Designing a minibinder against a bacterial cyclase

The binder covers a largely hydrophobic surface of a bacterial cyclase, where strands and loops rich in aromatic residues and proline meet a helical stretch carrying arginines. Every structure and every effect on binding described here comes from computation, with nothing measured.

Target sequence: MGVFVMSSEIAAPARDLFAWHQSPDALQRLIPPWERVTIEQRPASLGHGDEAILRMHVGPMSFRWVARHRDFIDRGDEGGEFTDEQMSGPFRRWVHRHLVRSTGAGQSVLEDRIEYELPMGRLGEWLAGWHVRRQLRRMFEYRHRVTRAAVESPQGTGSGGDR

Starting binder, 66 residues: GFSYEELKELFKAARRAIERAIKNADDPDERKRLEQRLKDVDSFAQFILAGEEGYEEYEREIEEER

The predicted pose of the binder on its target:
Amino acid sequence: MGVFVMSSEIAAPARDLFAWHQSPDALQRLIPPWERVTIEQRPASLGHGDEAILRMHVGPMSFRWVARHRDFIDRGDEGGEFTDEQMSGPFRRWVHRHLVRSTGAGQSVLEDRIEYELPMGRLGEWLAGWHVRRQLRRMFEYRHRVTRAAVESPQGTGSGGDR
Amino acid sequence: GFSYEELKELFKAARRAIERAIKNADDPDERKRLEQRLKDVDSFAQFILAGEEGYEEYEREIEEER
């Protein structure tokens, strides 16, 4: 079993950061431009049981990645969390927790935690795991950058304060 | 960490090991499970290798736009 974690400090209220993930465009905007992915089904919400279906294109072939949402919790000004679990896809197991928490007025933390298992057995996991972690780092660096730009850039940035 | 070519060889080796296990399996249910695992490894390998290639191409495009 592997674990990947990335946390970023975001200069935006936790409520706004968490709400952004619920926007209809968030899923599409979080797909890295170097991945050949089409959205076959958008989830109706981040709520319990709603599924996203992505089509991953690899040369002349493609396969589905189906993720089901669970454990949605809205904590208002303190942020919230939700989880998506692979129901079908390239991993043996994939559980992705999204966590948003407040660290003060106008300040929050975005954390992505992924528990995964590769289909290749223990030795293969050890040898391929470095590449998996590197690709996850690239993906989530992109995702955190996009998210930060989306919530820190609007007219709601700290222009009203002198701090 | 493994180079891209070494990673390809790792996936080929994994594929061969599973193929040997399928050939040696006496239990039809075990053979079915191994055949599914082979498909899963192939899909995973394609996903990982395509991700490396896609990122390299993306980086090249960004460099050219600067």
């Amino acid at each position: 079993m592997g674990v990947f974690v990335m946390s970023s400090e975001i200069a935006a209220p936790a409520r706004d950061l968490f709400a952004w993930h619920q926007s209809p465009d968030a899923l599409q905007r979080l797909i890295p431009p170097w991945e050949r992915v089409t959205i076959e089904q958008r989830p109706a919400s981040l709520g319990h049981g709603d599924e996203a279906i992505l089509r991953m294109h690899v040369g002349p072939m493609s396969f589905r990645w189906v993720a089901r949402h669970r454990d949605f919790i809205d904590r208002g000004d303190e942020g919230g969390e939700f989880t998506d679990e692979q129901m079908s896809g390239p991993f043996r197991r994939w559980v992705h927790r999204h966590l948003v928490r407040s660290t003060g007025a106008g300040q929050s933390v975005l954390e992505d935690r992924i528990e995964y298992e590769l289909p290749m057995g223990r030795l293969g996991e050890w040898l391929a795991g470095w590449h998996v972690r590197r690709q996850l780092r690239r993906m989530f660096e992109y995702r955190h950058r996009v998210t930060r730009a989306a919530v820190e850039s609007p007219q709601g940035t700290g222009s009203g304060g002198d701090r | 960490g493994f180079s891209y070519e070494e990673l390809k060889e790792l996936f080929k080796a994994a594929r061969r090991a599973i193929e040997r296990a399928i050939k040696n399996a006496d239990d039809p249910d075990e053979r079915k499970r191994l055949e599914q695992r082979l498909k899963d490894v192939d899909s995973f390998a394609q996903f990982i290798l395509a991700g490396e290639e896609g990122y390299e191409e993306y980086e090249r495009e960004i460099e050219e736009e600067r």

The binder's first helix lies against target Met120, Leu127, Ala128 and His131, while its second runs from the target's Pro90 and Pro119 loops toward Trp34 and Arg138. Each round edits the template, meaning the best binder so far, and is compared with it. The template changes only when predicted binding improves.

Problem 1. What does A14L, in the first helix, do?

Solution. Predicted binding is reduced. Leucine packs against target Met120, which alanine only grazes, but binder Glu52 loses its hydrogen bond to target Gln135 and binder Val41 leaves target Pro119. These losses may outweigh the local gain.

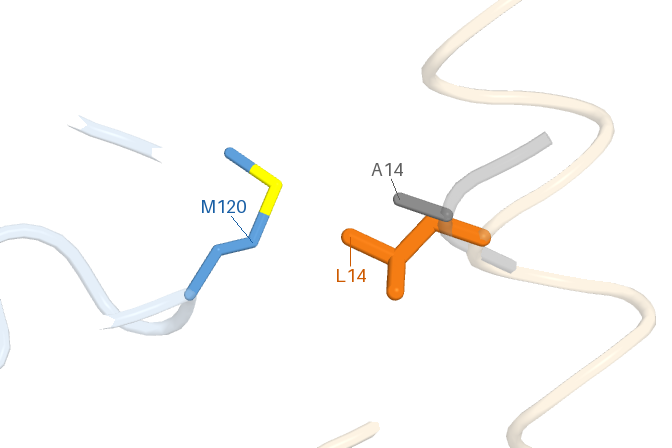
A14L beside target Met120, with the old side chain gray, the new one orange and target residues blue. Only one of the repeated predictions is pictured each time, with dashes for its possible hydrogen bonds; the text counts only contacts that most of the models share.

Problem 2. How does A50F/E52D/Y55F, in the second helix, fare?

Solution. Predicted binding is greatly reduced, and the binder cannot be placed reliably. In the template, Ala50 touches target Val58, Glu52 forms salt bridges with target Arg134 and Arg138, and Tyr55 rests on target Trp34 and Arg138. Added bulk, a shorter acid or the missing hydroxyl could each contribute.

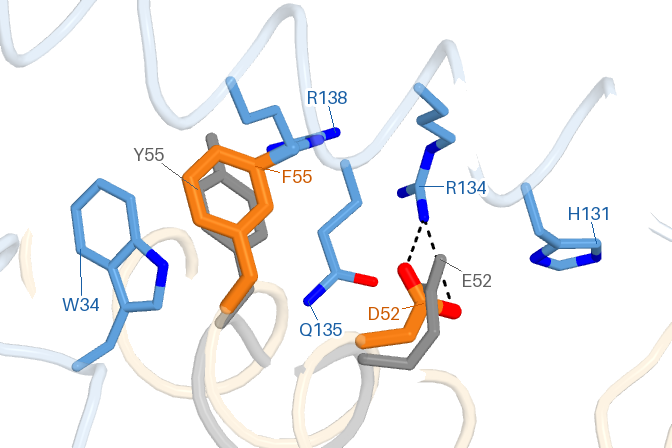
E52D and Y55F with target Trp34, Arg134, Gln135 and Arg138.

Problem 3. What follows from D40Y/F44L/Y55W?

Solution. Predicted binding drops sharply, leaving no trustworthy model of the complex. The template's Phe44 sits among target Pro90, Phe91, Leu118, Pro119, Met120 and Val132, a hydrophobic space that leucine may fill poorly. The larger rings replacing binder Asp40, beside target Pro119, and binder Tyr55 are also suspects.

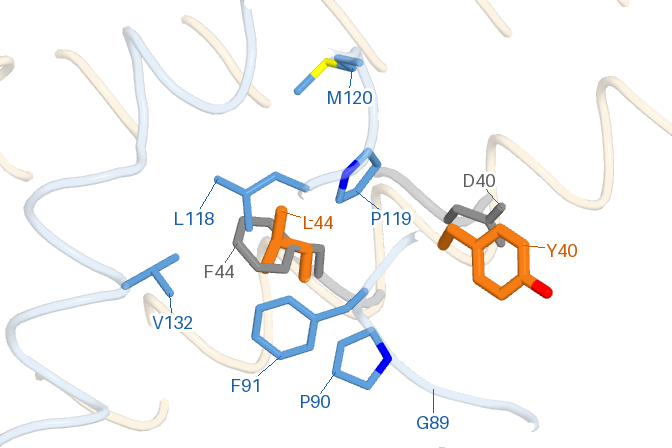
F44L and D40Y with target Pro90, Phe91, Leu118 and Pro119.

Problem 4. What is the effect of Q46L/E52K/Y58V?

Solution. Predicted binding is much reduced, and the binder shifts. Its Leu46 extends glutamine's contact with target Val58 to Met61 and Phe63. However, binder Lys52 forfeits the salt bridges and brings positive charge toward the target's arginines, while valine gives up binder Tyr58's packing on target Pro33 and Trp34. Either loss could matter.

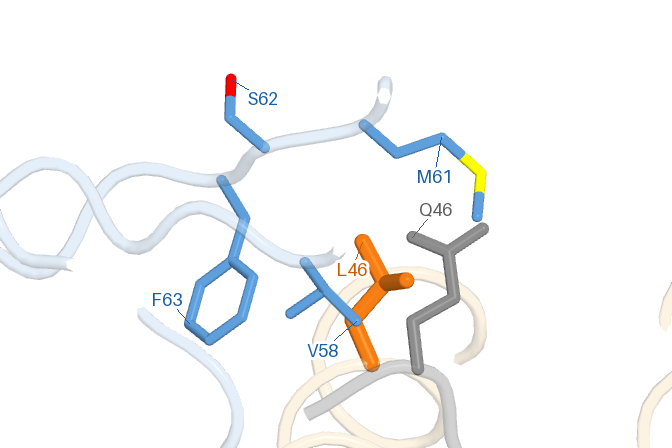
Q46L with target Val58, Met61 and Phe63.

Problem 5. Where does F44W/F47L/A50G lead?

Solution. It greatly reduces predicted binding, and no dependable placement emerges. The template's Phe47 lies against target Met56, Phe63, Trp65, Pro90 and Phe91. Leucine may underfill that aromatic patch, tryptophan may crowd binder Phe44's site, and glycine removes the methyl facing target Val58 while tending to loosen helices.

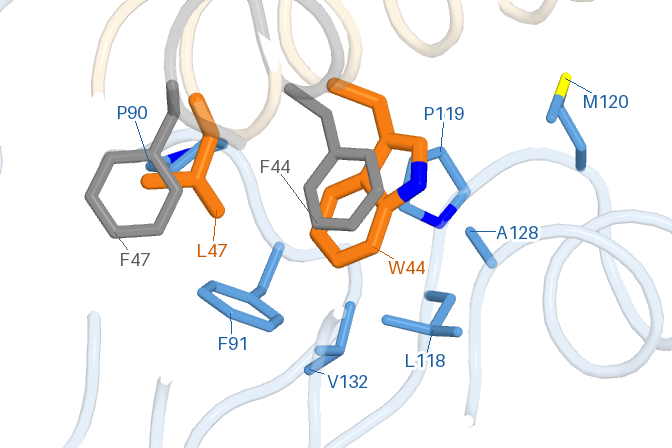
F44W and F47L with target Pro90, Phe91, Pro119 and Val132.

Problem 6. What does S43V, in the second helix, do?

Solution. Predicted binding is improved. Serine scarcely reaches target Phe63 and Pro90, whereas valine packs against both. A small hydrophobic side chain probably suits these nonpolar rings better than a hydroxyl does. S43V joins the template.

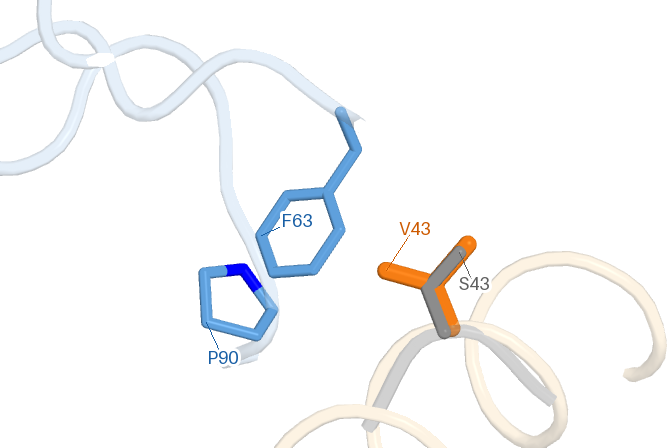
S43V with target Phe63 and Pro90.

Problem 7. How does R37E/F47W/I48V compare?

Solution. It improves predicted binding. Binder Glu37 removes a positive charge that lay near target Arg92. Binder Trp47 loses phenylalanine's contact with target Met56 but keeps Phe63, Trp65, Pro90 and Phe91 and reaches Val132 and Gln135. Binder Val48 gives up isoleucine's packing on target Gln135 while retaining the backbone hydrogen bond. Less repulsion and a broader ring are both plausible causes, and all three edits carry forward.

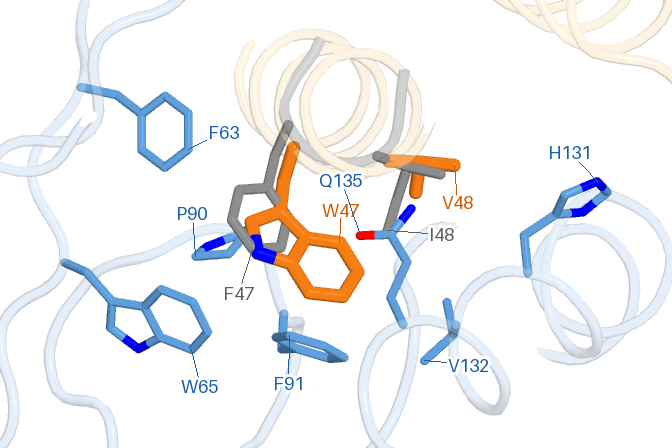
F47W and I48V with target Phe63, Trp65, Phe91, Val132 and Gln135.

Problem 8. What happens with G1H/L10G/E57R?

Solution. Predicted binding is improved, though the contacts do not explain why. Binder His1 only brushes target Trp130 and His131, as glycine did. Binder Gly10 loses leucine's packing on target Leu127, and binder Arg57 brings a like charge near target Arg36. Elsewhere, binder Leu7 gains target Ala128 and binder Phe11 regains target Met120. All three edits enter the template.

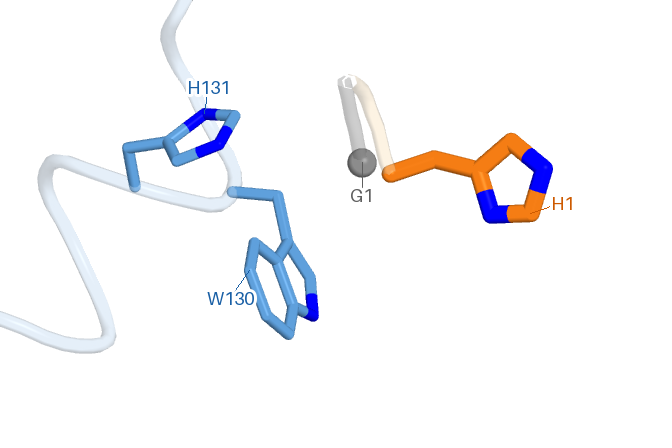
G1H with target Trp130 and His131.

Problem 9. What comes of L7F/F11L/A50P?

Solution. The result is greatly reduced predicted binding. Binder Phe7 keeps leucine's partners, but binder Leu11 loses target Met120. Binder Pro50 still touches target Val58, yet proline tends to distort helices, which may be why nearby Trp47 leaves target Phe63.

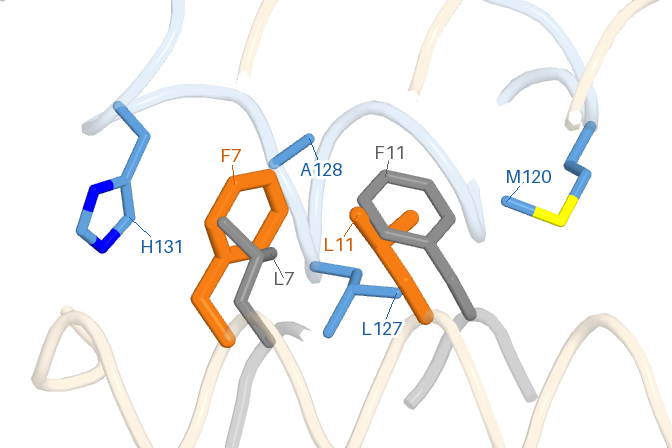
L7F and F11L with target Met120, Leu127, Ala128 and His131.

Problem 10. How does V41Y, in the second helix, fare?

Solution. Predicted binding is reduced. Tyrosine packs on target Met120 as valine does, but binder Phe11 loses that methionine and binder Glu52 loses its hydrogen bond to target Gln135. The new side chain seems to disturb existing contacts without finding another partner.

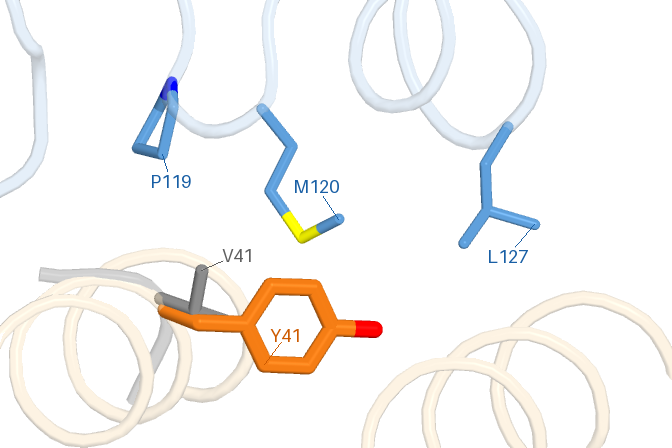
V41Y with target Pro119, Met120 and Leu127.

Problem 11. What does D40T/V41F/E53R do?

Solution. Predicted binding is essentially unchanged. Binder Thr40 and Phe41 both gain packing on target Pro119, and binder position 53 makes no lasting contact with either charge. Binder Glu37 pairs with target Arg92, but binder Phe11 and Gln46 lose target Met120 and Val58, respectively. Gains and losses may cancel, though a ring at binder position 41 is evidently tolerable in this combination.

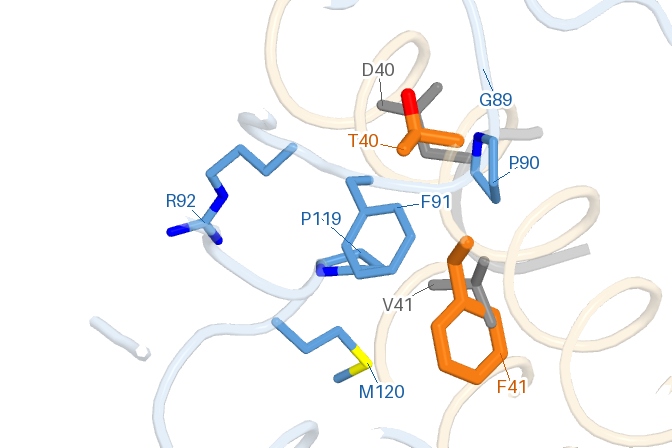
D40T and V41F with target Pro90, Arg92, Pro119 and Met120.

Problem 12. What is the result of S3T/F11L/D40T?

Solution. It leaves predicted binding about the same. Binder Thr3 just reaches target His131, and binder Leu11 largely gives up phenylalanine's contact with target Met120 and Leu127. Possible compensation comes from binder Thr40 packing on target Pro119 and binder Glu37 forming a salt bridge with target Arg92.

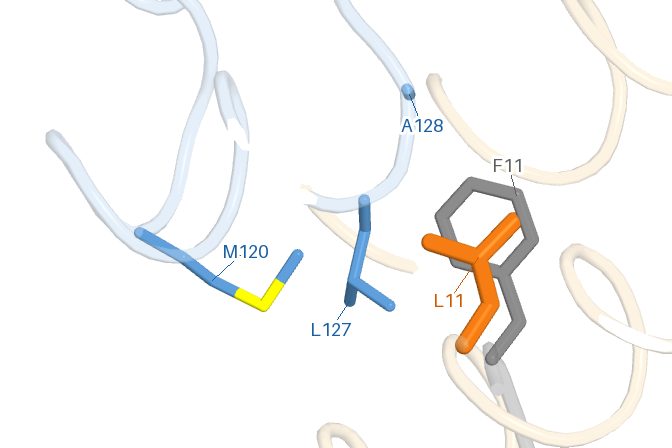
F11L with target Met120, Leu127 and Ala128.

Problem 13. How does A14L/V43T/A50R compare?

Solution. Predicted binding is reduced, even though binder Arg50 adds a salt bridge with target Glu35. Binder Thr43 keeps valine's partners, target Phe63 and Pro90, but offers them a polar hydroxyl. Binder Leu14 packs on target Met120 while binder Phe11 loses it. A14L was unfavorable alone on an earlier template, so it may contribute here.

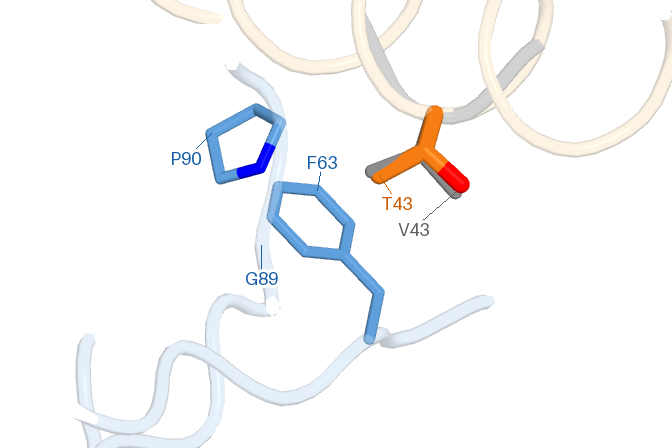
V43T with target Phe63, Gly89 and Pro90.

Problem 14. What follows from E37S/D40V/G51Y?

Solution. Predicted binding falls steeply. Where glycine hardly touches the target, binder Tyr51 packs against target Trp34, Glu35, Gln135 and Met139 and adds hydrogen bonds. Binder Val40 gains packing on target Pro119, while binder Ser37 loses the acid and makes no lasting contact. The added contacts do not explain the fall, although bulk at position 51 may keep the helix from seating closely.

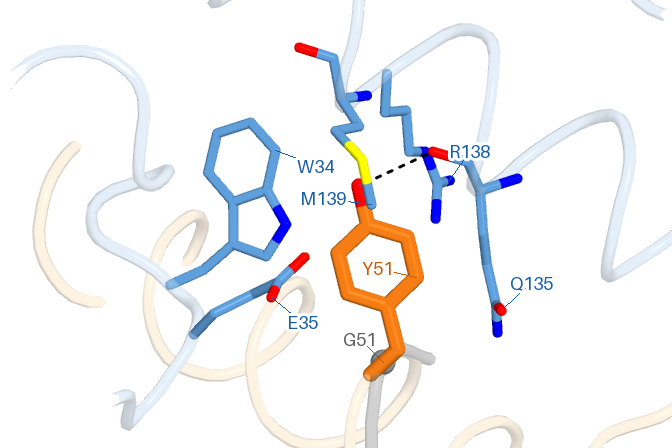
G51Y with target Trp34, Glu35, Gln135 and Met139.

Problem 15. What does Q46L do alone?

Solution. Predicted binding is effectively unchanged. Leucine again adds target Met61 and Phe63 to glutamine's contact with Val58, without apparent benefit. This suggests that the large drop in round 4 came from E52K, Y58V or both, although the template has changed since.

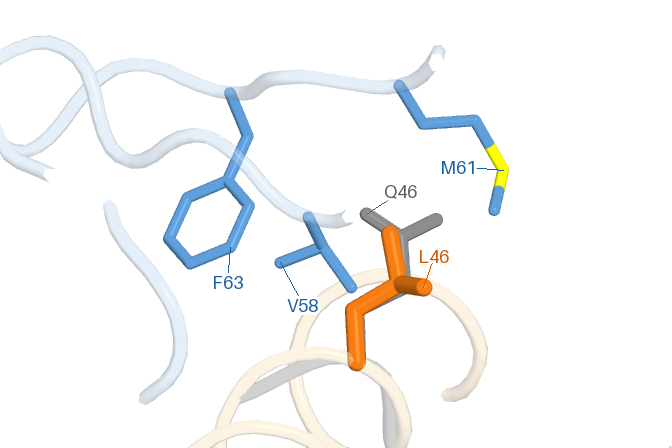
Q46L with target Val58, Met61 and Phe63.

Problem 16. What happens with L7F/F44H/Q46K?

Solution. Predicted binding is greatly reduced. Binder Phe7 keeps leucine's partners, and binder Lys46 adds target Met61. Binder His44 hydrogen bonds to the backbone of target Pro90, but of phenylalanine's packing on Pro90, Leu118, Pro119, Ala128 and Val132 it keeps only Pro119. A smaller, polar ring probably suits this hydrophobic site poorly, though the edit is not tested alone.

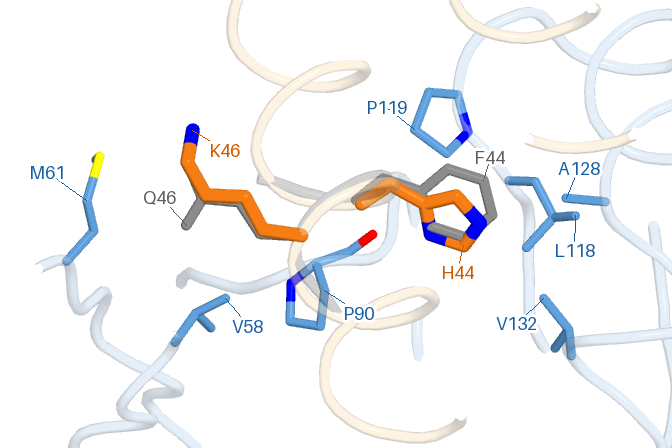
F44H and Q46K with target Val58, Met61, Pro90, Pro119 and Val132.

Problem 17. Where does A14D/E52D/Y55G lead?

Solution. It brings a large reduction in predicted binding. Binder Asp52 keeps both salt bridges but loses glutamate's hydrogen bond to target Gln135. Binder Gly55 gives up the ring that packed on target Trp34 and Arg138. Binder Asp14 hydrogen bonds to the backbone of target Gly121 but puts a charge against target Met120. Preserving the salt bridges is apparently not enough.

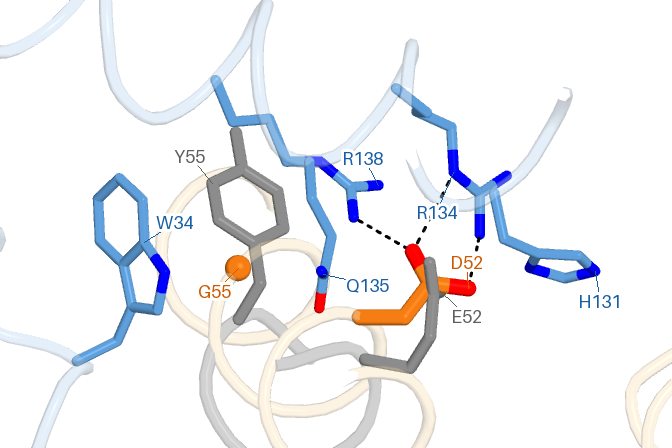
E52D and Y55G with target Trp34, Arg134, Gln135 and Arg138.

Problem 18. What is the effect of L7Y/F11W/G51I?

Solution. Predicted binding is much reduced. Binder Tyr7 loses leucine's contact with target Leu127, binder Trp11 adds target Gly124, and binder Ile51 packs on target Glu35 and Gln135. Meanwhile, binder Val43 and Trp47 lose target Pro90 and Val132, respectively. The extra bulk may unseat the second helix, as suspected with G51Y.

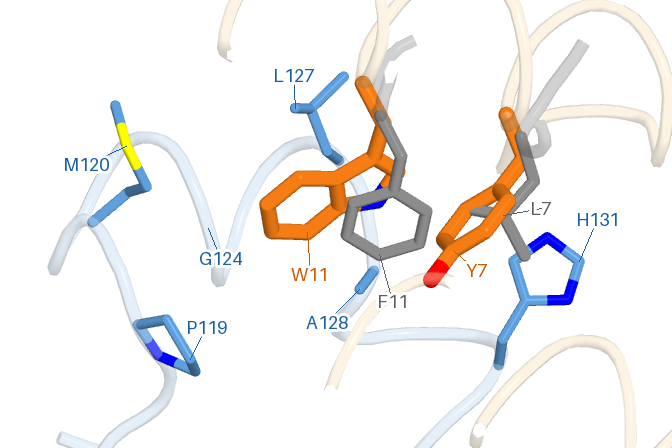
F11W and L7Y with target Met120, Gly124, Leu127 and His131.

Problem 19. How does F11L/A50F/Y55N fare?

Solution. Predicted binding is reduced. Binder Leu11 loses target Met120, and binder Phe50 adds target Arg36 to alanine's contact with Val58. Binder Asn55 keeps tyrosine's partners, target Trp34 and Arg138, and hydrogen bonds to the arginine, but offers less surface. Since F11L was tolerated in round 12, the other two edits are likelier causes.

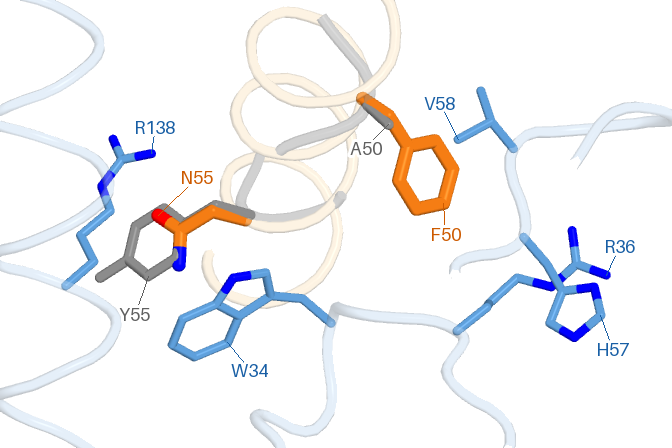
Y55N and A50F with target Trp34, Arg36, Val58 and Arg138.

The best design is the template from round 8, carrying G1H/L10G/R37E/S43V/F47W/I48V/E57R. Its modelled interface is confident, and its predicted binding is greatly improved over the start.

Final binder: HFSYEELKEGFKAARRAIERAIKNADDPDERKRLEQELKDVDVFAQWVLAGEEGYERYEREIEEER

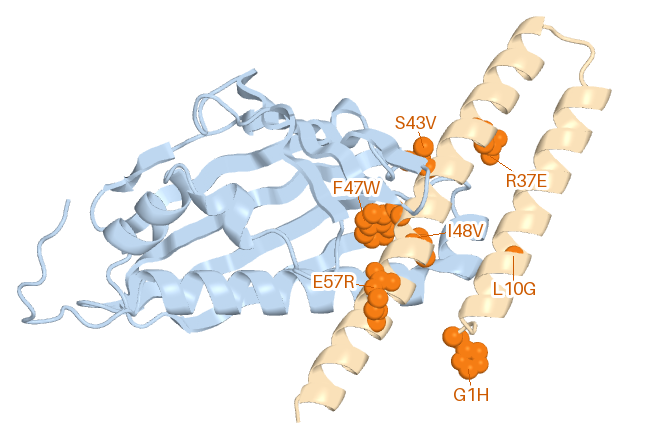
The final complex, with the target pale blue, the binder pale orange and side chains that differ from the start as orange spheres.

The predictions favor a hydrophobic center on the binder's second helix: valine at 43 against target Phe63 and Pro90, phenylalanine at 44 between the target's Pro90 and Pro119 loops, and a large aromatic at 47 against target Phe63, Trp65 and Phe91. Farther along, they favor glutamate at 52 for target Arg134, Gln135 and Arg138, and tyrosines at 55 and 58 around target Trp34. Binder Phe2, Leu7 and Phe11 cover target Leu127 and its neighbors, with some latitude at 11, as there is at 40 and 46.

The predictions discourage leucine at binder position 14, tyrosine at 41, positive charge at 52, bulk at 50 or 51, proline within the second helix, and the tested replacements of Phe44 and Tyr55. Most of these preferences come from combined edits and remain inferences. Extra contacts often bring no predicted gain, especially when they cost the binder contacts it already has.